Mutational analysis of a nanobody designed against an HTH arsR-type domain-containing protein

The target was a bacterial HTH arsR-type domain-containing protein.

Target sequence: MRPLIHPAIDDVRPEAILHALSDPARAAIFARIMRAGCVEACSALAAVGDRVIPKSSLSNHFKILREAGLIRSERAGVEVRNHSRWDEIEARFPGLLPGIINAYAATPAGNADGIAALDDD

Starting nanobody, numbered sequentially along the chain: QVQLVESVGGLVQPGDSLRLSCAASGPIPPDISMAWFRQVPGKEREFVSHILSGDFTGYADSVEGRFTISRDSAKRTVYLQMNTLAPEDTAAYYCAARTPGGPSSVEPEHYDSWGQGTLVTVSS

All structures and binding outcomes were computed predictions, not measurements.

The first variant combined D55R, G101K and E107H, which together were predicted to hurt binding. Binder Glu107 had formed a salt bridge with target Arg81 and rested against His83, whereas binder Asp55 and Gly101 had made little or no contact. The variant could not be placed reliably on the target. Loss of the charge pair was a plausible cause, although it was not tested alone.

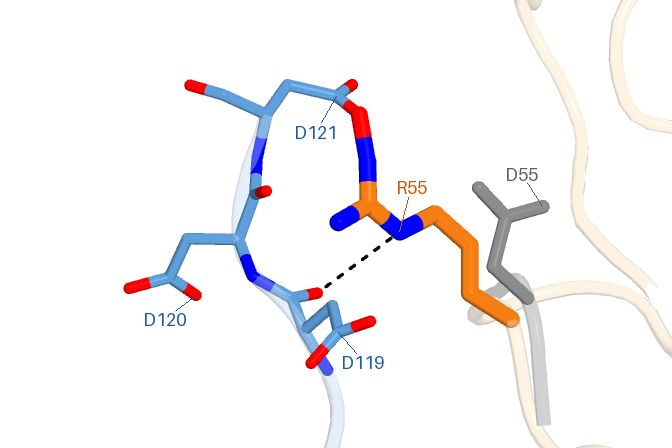
D55R near target Asp119, Asp120 and Asp121, with the old side chain in gray, the new one in orange and target residues in blue. Each close-up shows one of several predicted models, with close polar atoms joined by dashes; some don't hold up in repeat predictions, and the text doesn't count them.

Relative to the starting design, V106T was expected to bind worse. Both valine and threonine at this CDR3 position lay against target Gly37, but binder Leu52 lost its packing with target Met34. The two side chains are similar in shape, so the cost may have come from putting a hydroxyl where a methyl group fitted better.

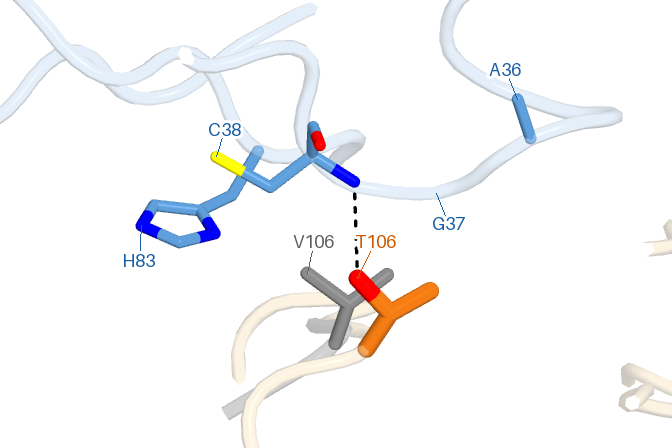
V106T beside target Ala36, Gly37, Cys38 and His83.

The predicted affinity of S105G came out ahead of the starting design, and the mutation was carried forward. Position 105 only grazed the target near His83 before and after. However, binder Ser104 gained contacts with target Trp86 and Asp87, binder Ser53 lost its hydrogen bonds to Asp87 while gaining one to Trp86, and binder Phe56 left target Leu118. Glycine's small size and flexibility may have let CDR3 settle more favorably.

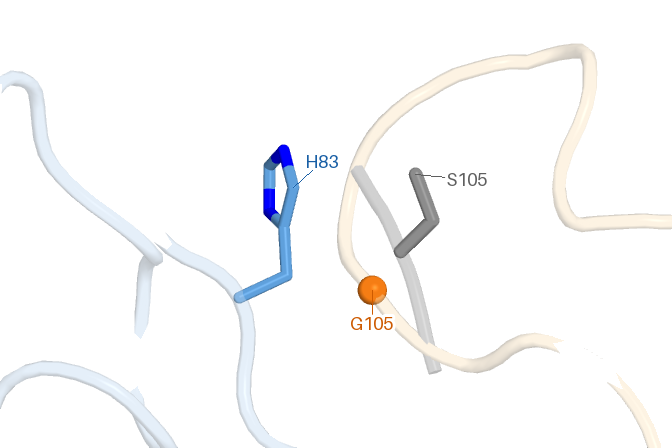
S105G beside target His83.

With H50W, S53I and G58R in CDR2, modelled binding worsened sharply. Binder His50 had hydrogen bonded to the backbone of target Met34 and Arg35, and binder Ser53 to target Trp86, while Gly58 had brushed Arg35. No reliable complex emerged. The larger side chains may have disrupted these bonds and crowded the interface.

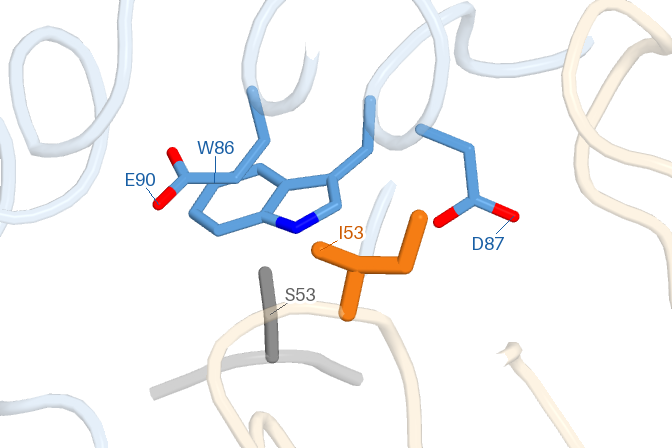
S53I near target Trp86, Asp87 and Glu90.

P103E seemed not to matter for predicted binding and was not adopted. The CDR3 proline had only skimmed target Glu88. Glutamate packed against target Arg72 and formed a salt bridge with it, but also approached the negatively charged target Glu74, so attraction and repulsion may have cancelled.

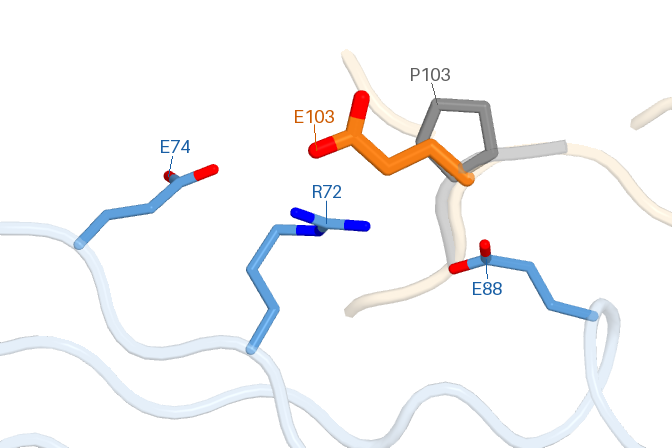
P103E with target Arg72, Glu74 and Glu88.

Compared with the best design so far, Y59S was expected to bind about the same, and tyrosine was retained. Both residues at this CDR2 position hydrogen bonded to target Arg35 from backbone to backbone, which probably explained why removing the ring made little difference.

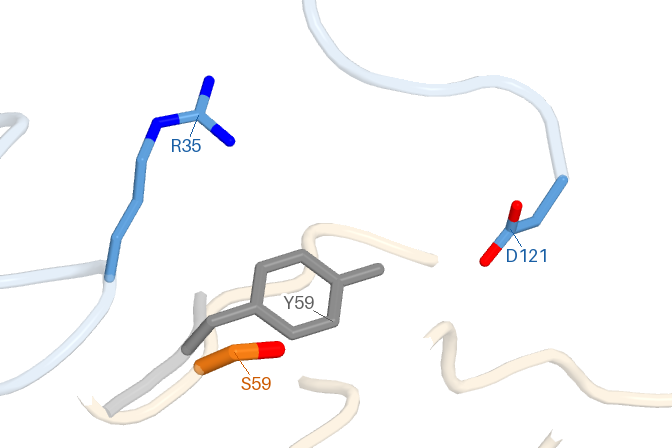
Y59S near target Arg35 and Asp121.

The computed affinity of a variant combining I32A, P103E and E109K came out ahead, and all three mutations joined S105G in the best design so far. Binder Glu103 again paired with target Arg72 near Glu74. Binder Lys109 now formed a salt bridge with that same Glu74, where Glu109 had made no stable contact. Position 32 in CDR1 had no stable contact in either form.

Hydrogen bonds also shifted: binder Ser104 moved from the backbone of target Ser84 to that of Asp87, Val106 gained a bond to target His83, and Tyr59 lost its bond to target Arg35. Because P103E alone had been neutral, the gain appeared to need at least one other mutation. Lys109 may have offset the repulsion around Glu74, but a contribution from I32A could not be excluded.

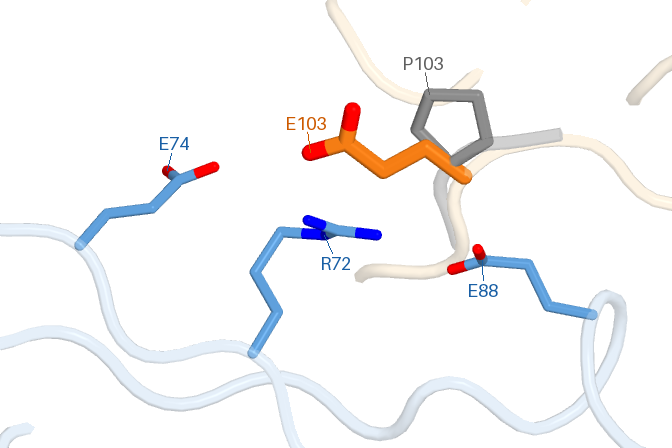
P103E in the combined variant, with target Arg72, Glu74 and Glu88.

With F56A, E103P and K109E, predicted binding fell steeply. Binder Phe56 had nestled among target Met34, Trp86, Pro98 and Ile101, a hydrophobic patch that alanine is too small to cover. The two reversions removed the side chains that paired with target Arg72 and Glu74, and no dependable binding mode remained. Earlier designs had docked with Pro103 and Glu109, which cast suspicion on F56A without isolating it.

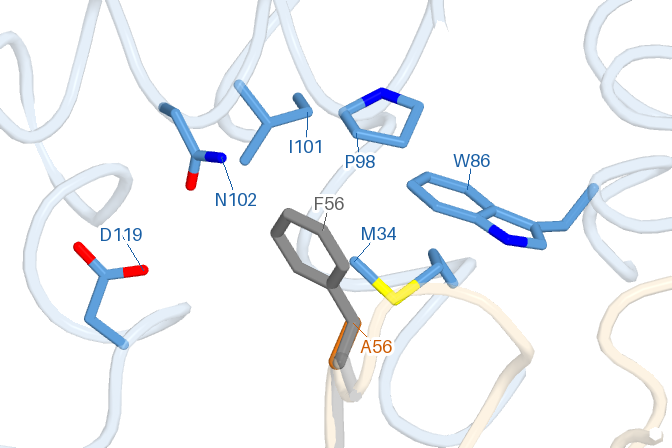
F56A overlaid on the earlier design's pose, with target Met34, Trp86, Pro98 and Ile101.

Together, S33A, R98F and G101R were predicted to hurt binding severely. Target Asp87 had been held by a hydrogen bond from Ser33 in CDR1 and a salt bridge from Arg98 in CDR3, with binder Gly101 lightly touching it. The variant's position on the target was uncertain. Neither alanine nor phenylalanine could supply those polar bonds, and the new arginine apparently did not compensate.

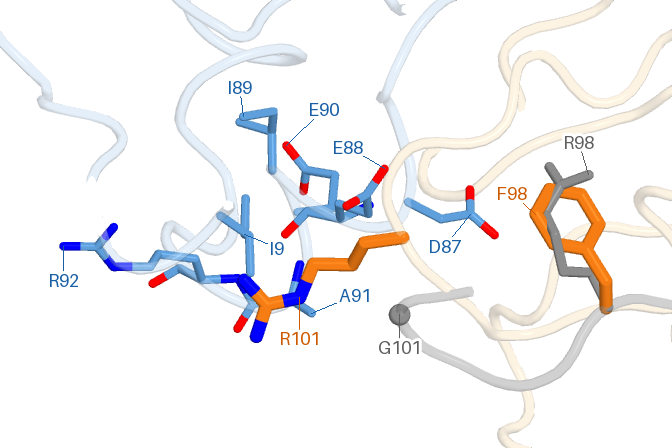
G101R and R98F overlaid on the earlier design's pose, near target Asp87, Glu88 and Ala91.

Relative to the best design so far, the H50V, G102R and S104F variant was expected to bind far worse. Binder His50 had bonded to the backbone of target Met34 and Arg35, and binder Ser104 to that of Asp87, while Gly102 had skirted target Asp87 and Glu88. No convincing complex was obtained. Lost hydrogen bonds and added bulk in CDR3 were both possible causes.

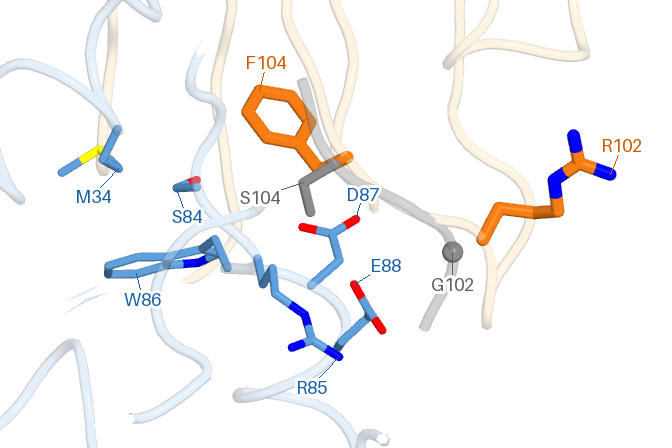
S104F and G102R overlaid on the earlier design's pose, near target Arg85, Trp86, Asp87 and Glu88.

The modelled affinity of S53R came out behind. The serine had hydrogen bonded to target Trp86; arginine made a backbone hydrogen bond there and leaned on Asp87. Although contacts appeared elsewhere, binder Leu52 lost its packing with target Met34, as did Phe56 with target Pro98. The long side chain may have shifted CDR2 on the hydrophobic patch.

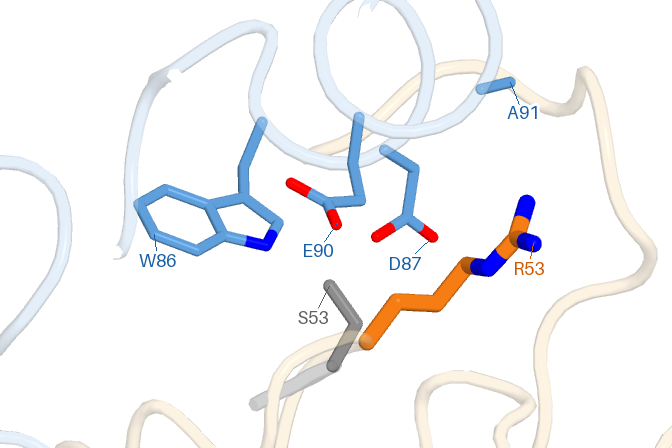
S53R with target Trp86, Asp87, Glu90 and Ala91.

Predicted binding worsened with T57F, Y59K and G101R. Binder Thr57 had hydrogen bonded to target Asp120, whereas phenylalanine merely grazed Arg35. Binder Lys59 recovered the backbone bond to target Arg35, and Arg101 found no stable partner despite the nearby target acids. The lost threonine bond, or a lysine close to the positive Arg35, may have contributed.

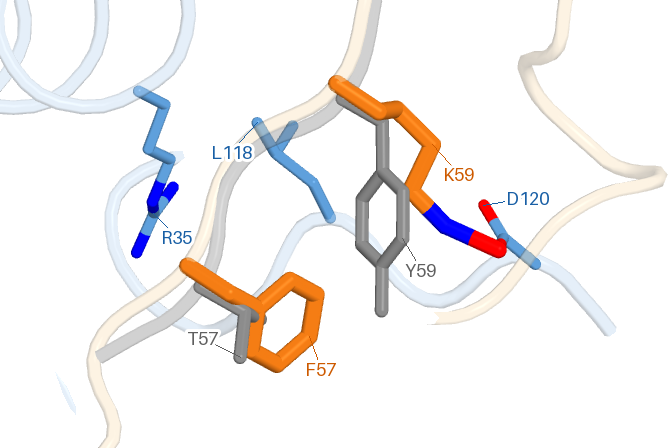
Y59K and T57F near target Arg35, Leu118 and Asp120.

The combination of S53G, R98K and G102A seemed to hurt computed binding greatly. Binder Gly53 lost the hydrogen bond to target Trp86, Lys98 kept the salt bridge to target Asp87, and Ala102, like glycine, made only slight contact. Binder Phe47 and Val106 also lost their packing with target Ala36, and Val106 its bond to His83. Preserving the charge at position 98 was therefore insufficient here, but the contacts did not single out a cause.

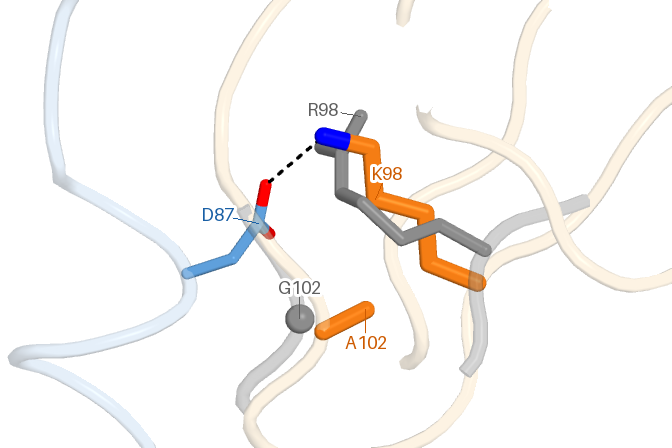
R98K and G102A beside target Asp87.

Against the best design so far, the S33D, Y59W and E107Q variant was expected to bind much worse. Binder Ser33 had bonded to target Asp87, Glu107 had engaged target Arg81 and His83, and Tyr59 had made only glancing contacts. The variant had no well-defined placement. Aspartate could have repelled Asp87, glutamine lacked the charge to pair with Arg81, and the role of tryptophan was unclear.

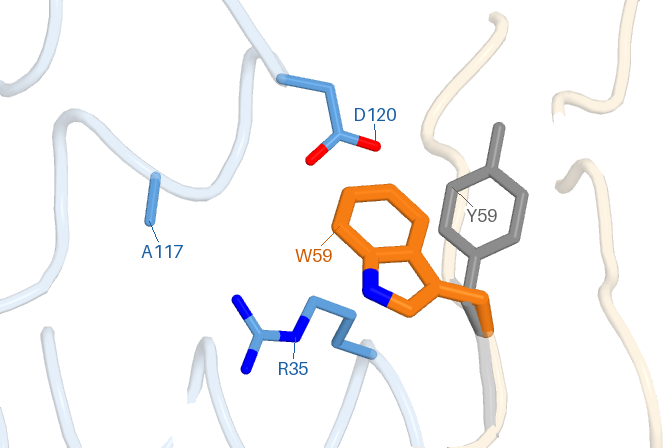
Y59W overlaid on the earlier design's pose, with target Arg35, Ala117 and Asp120.

The predicted affinity of G105L came out far behind. Glycine had only brushed target His83 and Ser84, yet with leucine the binder could no longer be docked with confidence. Together with the earlier advantage of glycine over serine, this suggested that the loop needed either minimal bulk here or a backbone conformation that glycine adopts most easily.

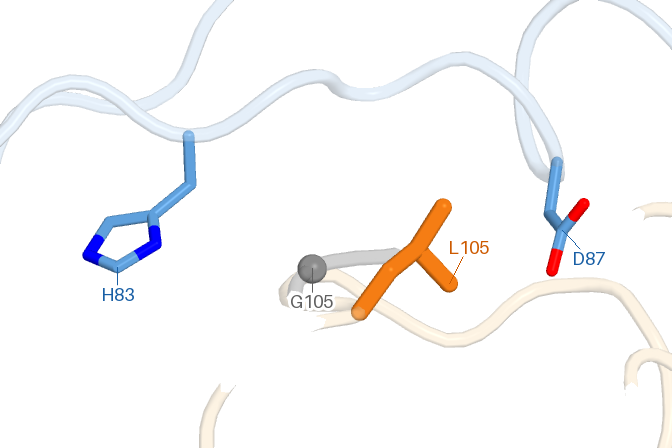
G105L near target His83 and Asp87.

With E103Y, modelled binding declined. Tyrosine still lay against target Arg72 and hydrogen bonded to Glu74, but the salt bridge to Arg72 was gone, as was the bond from binder Val106 to target His83. With binder Lys109 already pairing with Glu74, a negative charge at position 103 was probably worth more than the new hydrogen bond.

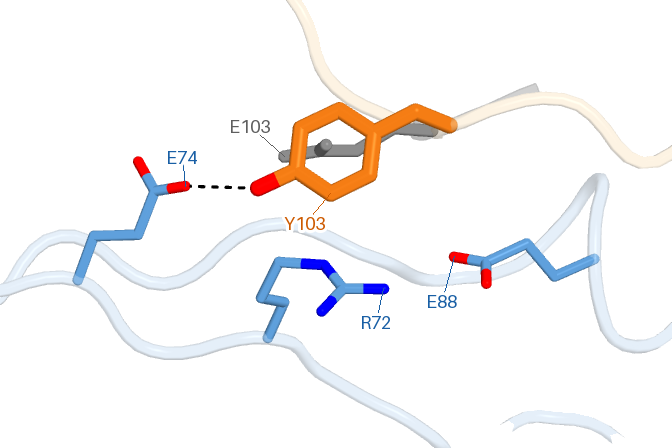
E103Y with target Arg72, Glu74 and Glu88.

The best design overall carried I32A, P103E, S105G and E109K. It had a confidently modelled interface and was predicted to bind far better than the starting nanobody.

Final sequence: QVQLVESVGGLVQPGDSLRLSCAASGPIPPDASMAWFRQVPGKEREFVSHILSGDFTGYADSVEGRFTISRDSAKRTVYLQMNTLAPEDTAAYYCAARTPGGESGVEPKHYDSWGQGTLVTVSS

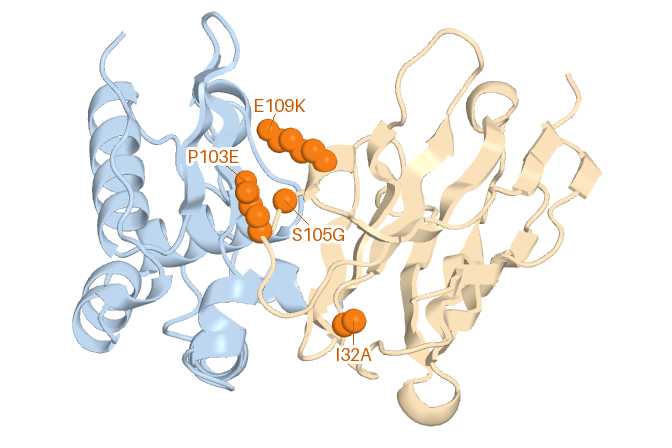
The final complex, with the target in pale blue, the binder in pale orange and side chains that differ from the start as orange spheres.

Overall, the predictions favored a binder that covered the target's hydrophobic patch around Met34 and Trp86 with nonpolar CDR2 side chains, namely Leu52 and the aromatic Phe56. Around this patch they favored compact hydrogen-bonding residues at binder positions 33, 50, 53, 57 and 104. In CDR3 they favored complementary charges, with binder Arg98, Glu103, Glu107 and Lys109 facing target Asp87, Arg72, Arg81 and Glu74, respectively. Many of these preferences were inferred from contacts and combined mutations.

Single mutations gave the clearest support for glycine at binder position 105, valine over threonine at 106, serine over arginine at 53 and, with Lys109 present, glutamate over tyrosine at 103. Position 59 tolerated the loss of its ring. The predictions disfavored bulk at positions 53 and 105, as well as combinations that stripped target Asp87 or Arg81 of their partners or placed long basic side chains at binder positions 101 and 102.